# A nanobody on the strand face of a bacterial DUF2188 domain

The surface covered by the binder is a greasy patch on the target's strands, bordered by charged residues and flanked by loops that offer exposed backbone. The target is a DUF2188 domain-containing protein from Bacteria; the binder is a nanobody, a single antibody domain that makes contact through three variable loops (CDR1 to CDR3) and part of its framework. The structures and binding effects described here were all computed, not measured, and whether any of these designs really binds is unknown.

Target sequence: MVSDAVELFVLRNGDRWTVMSDGIVRGRFDYKIDAEEAAIRMAKGARAKGRPSGVMSPDGGSQMRQVWPN

Starting nanobody: DVQLVESGGGLVQAGGSLRLSCAASGFTVSSAFMYWGRQAPGKGREWVSGIFGDDGITAYASSVKGRFTISRDNAKNTLYLQMNNLKPEDTALYYCVKFGFDGIGPLTESDDLAYWGQGTQVTVSS

Here is the predicted structure of the unmutated complex.
């Protein structure tokens, strides 16, 4: 049986940044880079448990891009 | 009460198009964090495309980027997924998800923080 994929989203919410997956907040951060680092750590953890995973983060445009794996 | 009702699925030949709808009630889609997911027979669930917050930042899985477009009609309180150039591997139950999160508070492992529709079947024949 194939495990569910896990996508970590780095999302701006007001002046803060959140990491979200599966509809659940995984963390809140003052800075985007800290949110990205945490999301990457979580994505790596998911892969260690056999779940496909990645991290999406905005790059200033209207769309997000995959920032990990890069 | 949050409710999500998907529609627009069906049988279509490869190369064809479908537009899925997710009619929402109990919240305003214009500021919500929402995504489309799918589950193919015998496979795990995967995310497909999301649209997030009032500035409408979008995201796409690499397998659908360039073929699928997520959008919303705030006046109809409805989320859409336009699917073009469909392939047999796009065959799945497609469902919309609304994050229940309010942006504050500790993380939980409960699915009570997310709302799921029942899904609409998309079948792409060769």

Numbering runs sequentially along each chain, so nanobody positions do not follow antibody schemes. On the target, Phe9, Leu11, Met20, Val25 and Met56 form the nonpolar centre, with Asp4, Glu7 and Arg28 supplying charge. In the starting model, the nanobody's framework Arg45 paired with target Asp4, and Trp47 lay over Glu7, Phe9 and Met56. CDR2 ran along target residues Ser62 to Met64, while CDR3 placed Phe99 and Phe101 on Met20.

## Mutant 1: p.Ala114His

The substitution p.Ala114His, late in CDR3, gave a far poorer predicted binder, so the starting design remained the running best. Ala114 had rested against target Gly23. The model could not place His114 reliably, so its contacts are unknown. Histidine's greater size may be the difficulty where a small side chain had sat close to the target.

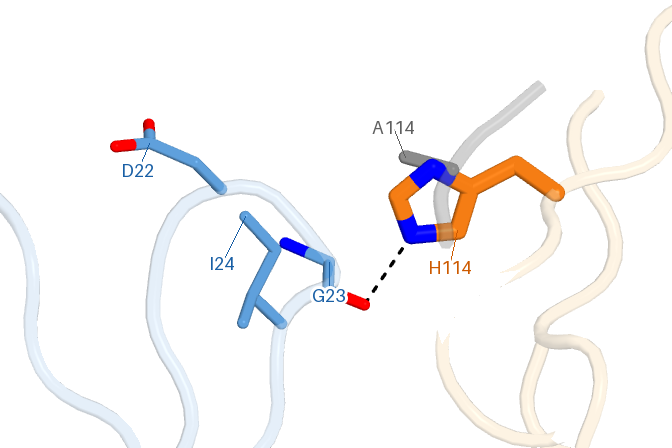
Close-up of p.Ala114His, with the old side chain in gray, the new one in orange and target residues Asp22, Gly23 and Ile24 in blue. Each close-up shows one of several predicted models, with close polar atoms joined by dashes; some don't hold up in repeat predictions, and the text doesn't count them.

## Mutant 2: p.Gly103Leu

With p.Gly103Leu, in the middle of CDR3, predicted binding was essentially unchanged, and the starting design was kept. Gly103 made only a glancing contact with target Asn13, and so did Leu103. The added nonpolar bulk apparently found nothing new to hold, which would fit the flat result.

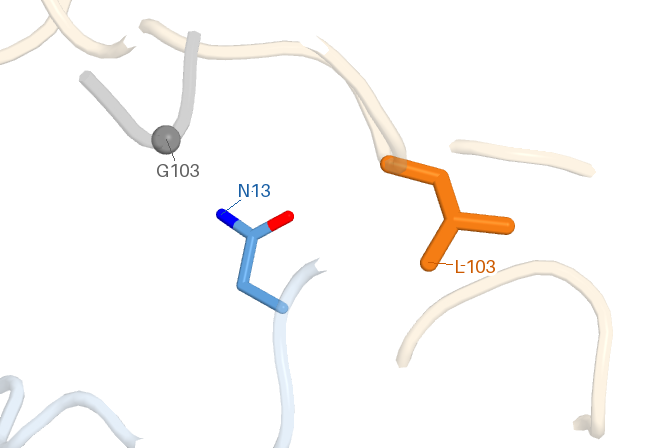
Close-up of p.Gly103Leu near target Asn13, with the old binder laid onto the new pose.

## Mutant 3: p.Phe101Gln

Replacing a CDR3 aromatic through p.Phe101Gln was predicted to be harmful, and the running best did not change. Phe101 had packed on target Met20 and Val25; Gln101 kept only a light touch on Val25. Elsewhere, Tyr35 gained packing on target Asp22, but Arg45 lost its packing on Asp4 and its backbone pairing with Ala5, and Trp47 came away from Met56. A polar side chain is probably a weak substitute for an aromatic ring on this nonpolar patch.

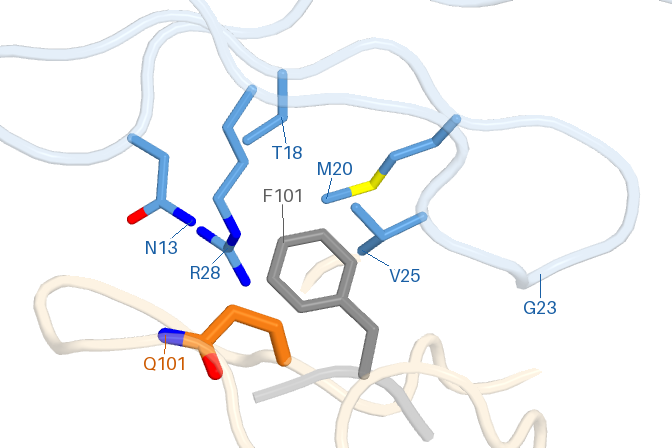
Close-up of p.Phe101Gln with target residues Asn13, Thr18, Met20, Gly23, Val25 and Arg28.

## Mutant 4: p.Phe33Tyr with p.Leu107Glu

This mutant joined p.Phe33Tyr in CDR1 to p.Leu107Glu in CDR3. It scored above the starting design and became the running best, so both substitutions were carried forward. Phe33 had packed on target Leu11; Tyr33 kept that contact and added Met20. Leu107 had packed on Val25, whereas Glu107 made no steady contact with the target. The wider reach of Tyr33 may have helped, but the two changes were not tested apart and the credit cannot be divided.

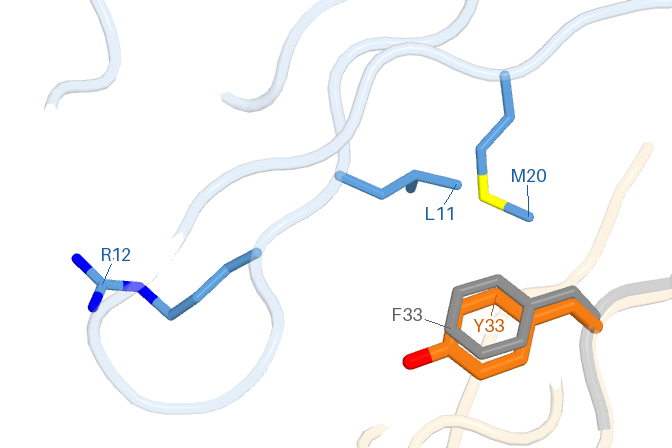
Close-up of p.Phe33Tyr with target residues Leu11, Arg12 and Met20.

## Mutant 5: p.Thr58Tyr with p.Ala114Tyr

Two tyrosines were introduced together, p.Thr58Tyr in CDR2 and p.Ala114Tyr in CDR3, and predicted binding was far weaker. The running best stayed in place. Thr58 had paired backbone to backbone with target Ser62 and Met64, and its side chain had bonded to the backbone of Ser62. Tyr58 kept the backbone pairing and packed on Ser62 and Gln63, but lost the side-chain bond. Tyr114 packed on Asp22 as well as Gly23. Nearby, Ile57 exchanged Pro58 and Gln63 for Ser62, and Tyr60 lost Gln63. Crowding by two large side chains is a possible cause, though the pair does not show which one mattered more.

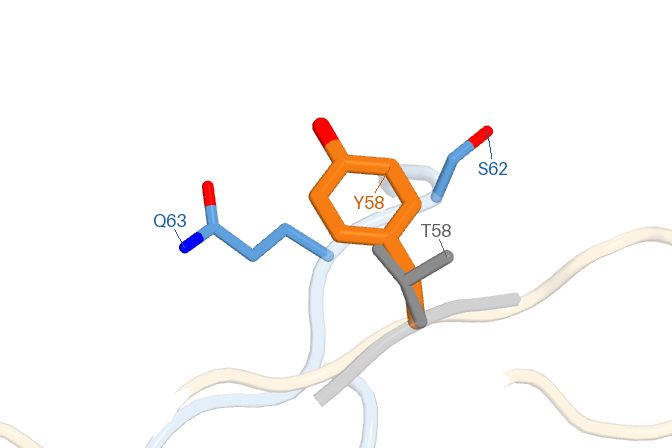
Close-up of p.Thr58Tyr with target residues Ser62 and Gln63.

## Mutant 6: p.Tyr35Ser

The CDR1 substitution p.Tyr35Ser made a poorer predicted binder than the running best, which was retained. Tyr35 had only grazed target Asp22 and Gly23, and Ser35 had no steady contact. Phe101 gained packing on Thr18, and Glu107 formed a salt bridge with Arg28, yet neither gain rescued the design. Losing the bulk of an aromatic ring may matter here more than the slight direct contact suggests.

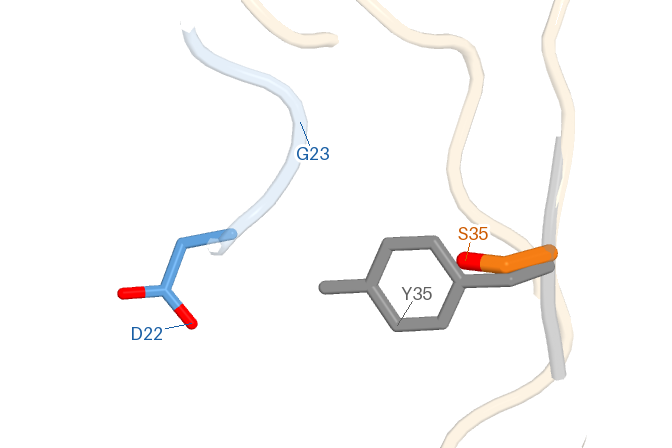
Close-up of p.Tyr35Ser with target residues Asp22 and Gly23.

## Mutant 7: p.Phe99Val

In CDR3, p.Phe99Val was predicted to bind far worse, leaving the running best as it was. Phe99 had packed on target Met20, Gly23 and Ile24; Val99 held only Met20. Tyr33 gained a side-chain hydrogen bond to the backbone of Arg12, while Ile57 traded Pro58 for Ser62. Valine gave up packing at this position with no new contact there in return, which is a plausible source of the loss.

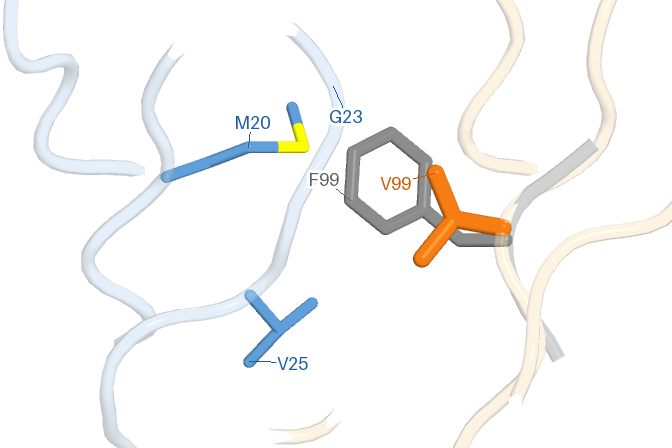
Close-up of p.Phe99Val with target residues Met20, Gly23 and Val25, the old binder laid onto the new pose.

## Mutant 8: p.Phe99Leu

A larger nonpolar replacement at the same position, p.Phe99Leu, also scored below the running best, though by less than valine had. The design was not adopted. Leu99 kept Met20 and Gly23 but lost Ile24. Tyr33 packed on Arg12 and bonded to its backbone, and the Tyr35 side chain bonded to the backbone of Gly23. Against those gains, Arg45 lost its packing, hydrogen bond and salt bridge with Asp4. Losing that pairing of opposite charges may have outweighed the new contacts.

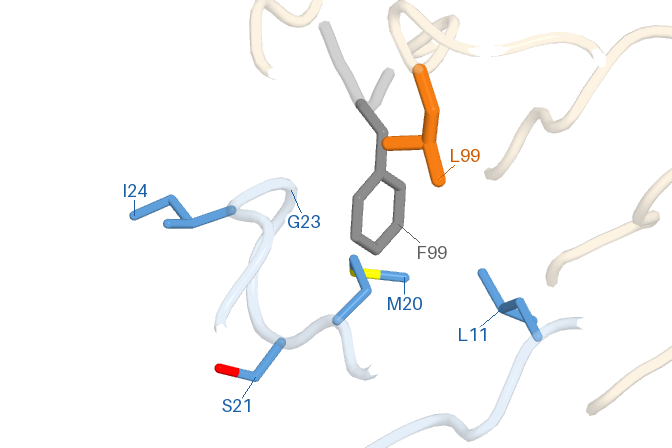
Close-up of p.Phe99Leu with target residues Leu11, Met20, Ser21, Gly23 and Ile24.

## Mutant 9: p.Ala114Leu

Returning to the end of CDR3, p.Ala114Leu was a far poorer predicted binder, and the running best was unchanged. Leu114 still packed on target Gly23, as Ala114 had, and Glu107 even gained packing and a salt bridge with Arg28. The listed contacts therefore do not explain the drop. Excess size at position 114 is a reasonable suspicion, since histidine also fared badly there.

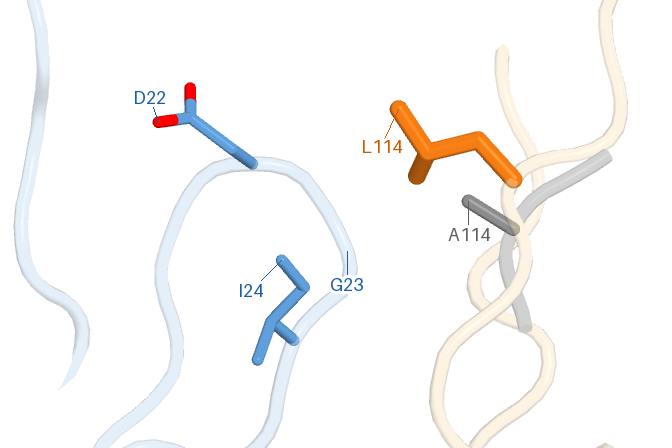
Close-up of p.Ala114Leu with target residues Asp22, Gly23 and Ile24.

## Mutant 10: p.Val97Asn with p.Asp111Leu

Two CDR3 substitutions, p.Val97Asn and p.Asp111Leu, together weakened predicted binding, and neither was carried forward. Val97 had barely met target Gly23, and Asn97 did not meet the target steadily. Asp111 had paired with the backbone of Val25, packed on it and formed a salt bridge with Arg28; Leu111 kept none of this. Ala114 also lost Gly23, while Tyr33 gained a side-chain bond to the backbone of Arg12. The lost contacts may have contributed, but the pair does not reveal which substitution was responsible.

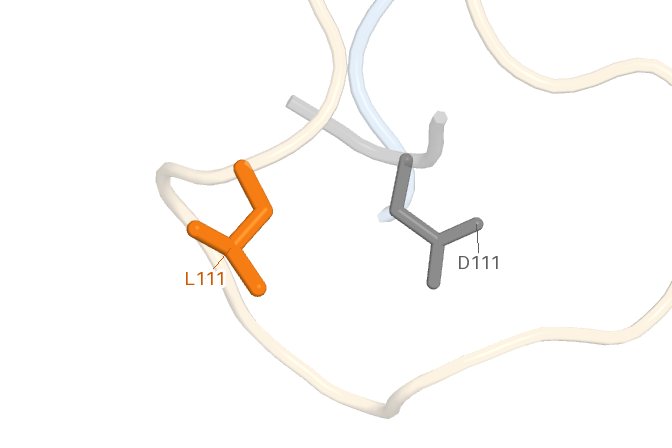
Close-up of p.Asp111Leu, the old binder laid onto the new pose, with no target residue near enough to be drawn.

## Mutant 11: p.Gly100Tyr

Putting a large ring into CDR3 with p.Gly100Tyr was predicted to be severely harmful, so the running best held. Gly100 had brushed target Gly23, and Tyr100 made no steady contact at all. The jump in size from glycine to tyrosine is the likeliest problem, perhaps because the loop has little room for it.

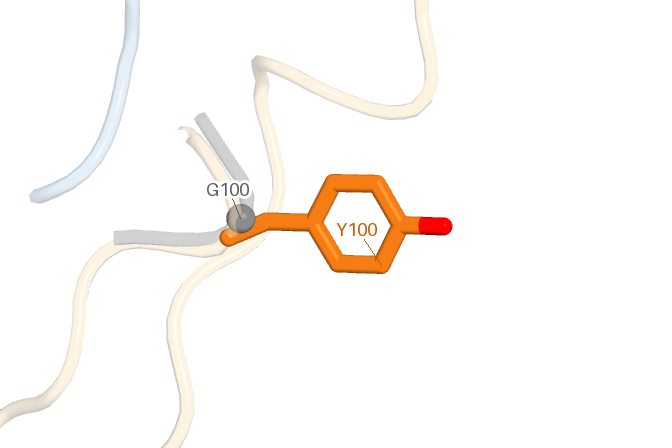
Close-up of p.Gly100Tyr, with no target residue near enough to be drawn.

## Mutant 12: p.Ile57Ala

Trimming a CDR2 side chain with p.Ile57Ala led to far weaker predicted binding, and the substitution was dropped. Ile57 had packed on target Pro58, Gln63 and Met64. Ala57 only skimmed Ser62 and Met64. Less nonpolar surface in contact with the target loop would account for the loss.

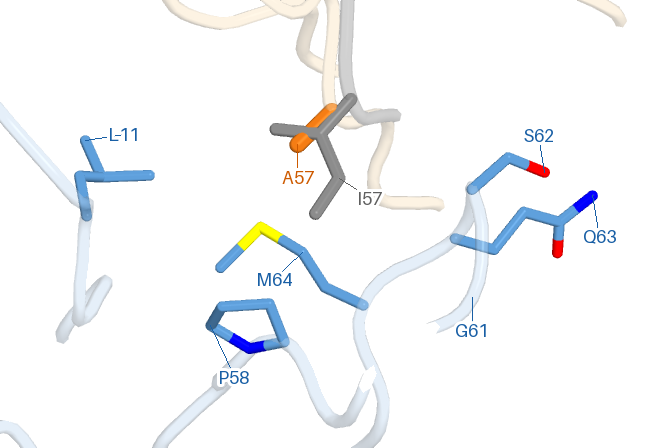
Close-up of p.Ile57Ala with target residues Leu11, Pro58, Gly61, Ser62, Gln63 and Met64.

## Mutant 13: p.Ala59Pro with p.Phe99Leu

Here p.Ala59Pro in CDR2 was combined with p.Phe99Leu in CDR3, and the mutant was predicted to bind far worse than the running best, which stood. Ala59 had packed on target Met64, and Phe99 on Met20, Gly23 and Ile24. Neither new side chain could be placed with confidence. Because leucine alone had cost less, proline plausibly added to the damage.

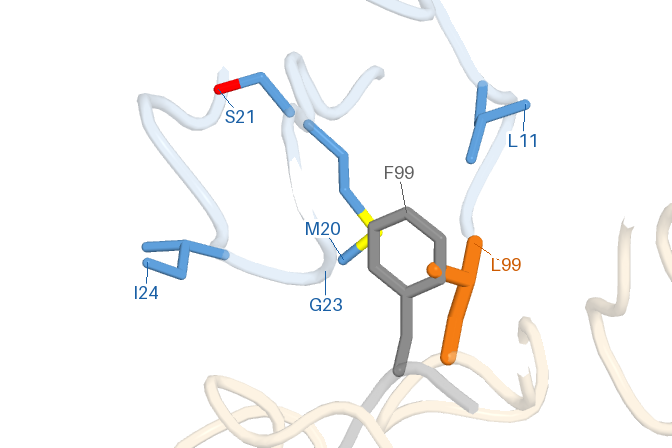
Close-up of p.Phe99Leu in this pair, with target residues Leu11, Met20, Ser21, Gly23 and Ile24.

## Mutant 14: p.Asp111Tyr

Predicted binding barely moved with p.Asp111Tyr in CDR3, and the running best was kept. This was despite the loss of Asp111's backbone pairing and packing with target Val25 and its salt bridge to Arg28. Tyr111 merely grazed Ile24, but Gly100 gained a backbone pairing with Gly23. That new pairing may have offset part of the loss.

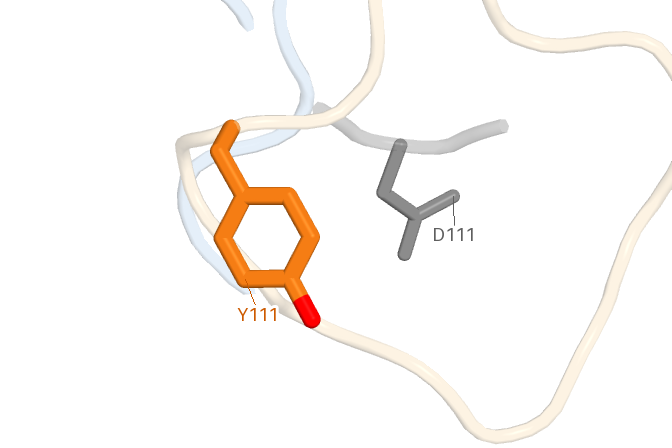
Close-up of p.Asp111Tyr, the old binder laid onto the new pose, with no target residue near enough to be drawn.

## Mutant 15: p.Phe99Leu with p.Glu107Ile

The CDR3 pair p.Phe99Leu and p.Glu107Ile fell far below the running best in predicted binding, and neither change was kept. Phe99 had its usual packing on target Met20, Gly23 and Ile24, whereas Glu107 had no steady contact to lose. Neither replacement was placed reliably. The pair did worse than leucine alone, so exchanging a charged side chain for a nonpolar one at 107 probably added a cost.

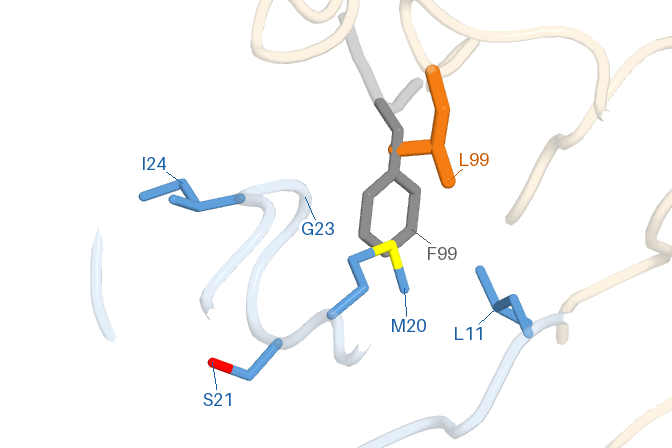
Close-up of p.Phe99Leu in this pair, with target residues Leu11, Met20, Ser21, Gly23 and Ile24.

## Mutant 16: p.Phe99Ser

A small polar side chain at the same CDR3 position, p.Phe99Ser, was predicted to be helpful, and this mutant became the running best. Ser99 gave up Phe99's packing on target Met20 and Ile24, kept Gly23, and added a side-chain hydrogen bond to Gly23's backbone. Around it, Tyr35 packed on Asp22, Phe101 on Thr18 and Glu107 on Arg28. Serine's polarity may suit the exposed backbone here, offering a bond that leucine and valine cannot make.

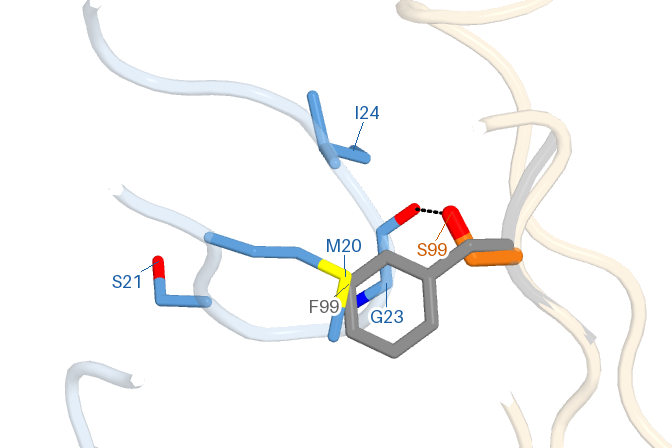
Close-up of p.Phe99Ser with target residues Met20, Ser21, Gly23 and Ile24.

## Mutant 17: p.Tyr35Arg

The CDR1 substitution p.Tyr35Arg made a far poorer predicted binder, so the serine-99 design remained the running best. Tyr35 now packed on target Asp22. Arginine might have been expected to attract that acidic residue, but the model gave no dependable position for it, and the contacts cannot settle the cause. Loss of the aromatic ring is one explanation that would also fit the serine result.

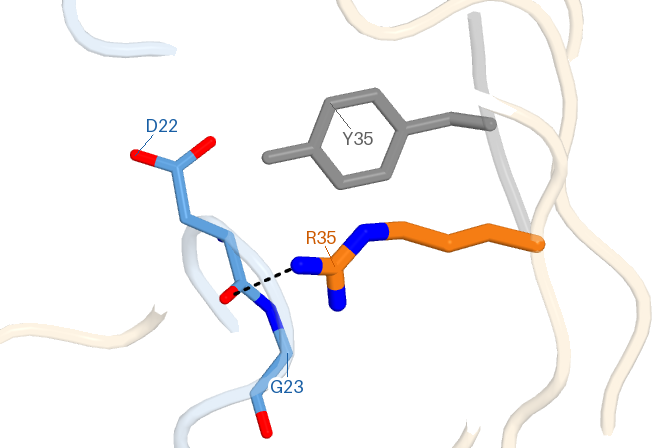
Close-up of p.Tyr35Arg with target residues Asp22 and Gly23.

## Mutant 18: p.Ile104Ser

At the tip of CDR3, p.Ile104Ser scored above the running best in the predictions and replaced it. Ile104 had hardly met target Asn13. In the new model, the backbones of Ser104 and Gly105 bonded to Arg28, and the backbone of Gly103 bonded to Asn13. A small polar residue may simply be more at ease than isoleucine beside these polar neighbours.

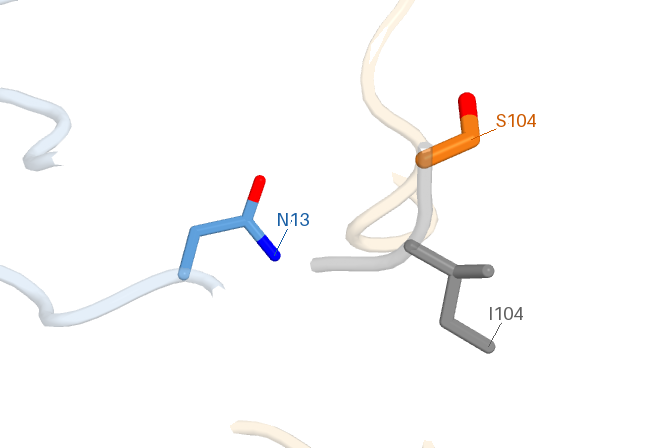
Close-up of p.Ile104Ser with target residue Asn13.

## Mutant 19: p.Ile57Tyr

Enlarging the CDR2 side chain with p.Ile57Tyr was predicted to weaken binding greatly, and the running best was left intact. Ile57 had packed on target Pro58, Gln63 and Met64; Tyr57 kept Pro58 and Met64 and exchanged Gln63 for Ser62. Asp55 gained a salt bridge with Arg12, but Thr58 lost its side-chain bond to the backbone of Ser62. Tyrosine may be too large here, just as alanine appeared too small.

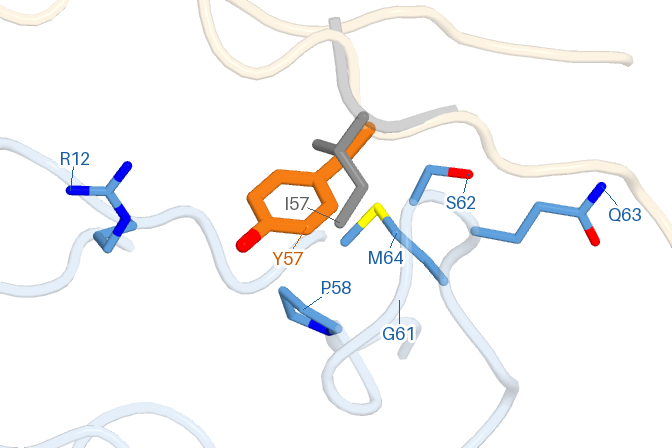
Close-up of p.Ile57Tyr with target residues Arg12, Pro58, Gly61, Ser62, Gln63 and Met64.

## The design that stood at the end

The overall best was mutant 18, which carries p.Phe33Tyr, p.Phe99Ser, p.Ile104Ser and p.Leu107Glu. It is a far better predicted binder than the starting design, and its modelled interface is confident.

Final nanobody: DVQLVESGGGLVQAGGSLRLSCAASGFTVSSAYMYWGRQAPGKGREWVSGIFGDDGITAYASSVKGRFTISRDNAKNTLYLQMNNLKPEDTALYYCVKSGFDGSGPETESDDLAYWGQGTQVTVSS

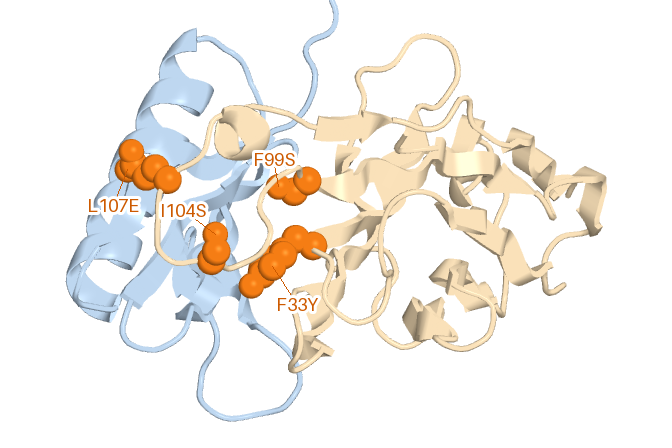
The whole final complex, with the target in pale blue, the binder in pale orange and the side chains that differ from the start as orange spheres.

## What this target wants from a binder

The predictions favor a nonpolar core with polar contacts around it. At the centre, Phe101 covers target Met20 and Val25, and glutamine was a poor replacement. Tyr33 reaches Leu11 and Met20, although its benefit was never separated from that of Glu107. Tyr35 is best left aromatic, since both serine and arginine lowered predicted binding.

In CDR2, position 57 calls for a mid-sized nonpolar side chain: isoleucine far outscored both alanine and tyrosine. Thr58 is worth keeping for its bonds to Ser62 and Met64, though its only replacement was tested in a pair. The same caution applies to avoiding proline at 59.

In CDR3, position 99 favors a small polar side chain that can bond to the backbone of Gly23; phenylalanine, leucine and valine all ranked lower. Serine also did better than isoleucine at 104, near Asn13 and Arg28. Large side chains are best avoided at 100 and 114. Position 103 tolerated leucine and 111 tolerated tyrosine, but neither change brought a gain. Glutamate at 107 faces Arg28 and looks preferable to isoleucine, again on evidence from pairs.

Arg45 on Asp4, Trp47 on Glu7, Phe9 and Met56, and Phe52 on Phe9, Leu11 and Met64 were never substituted. Their modelled contacts argue for keeping them, but their individual worth remains untested.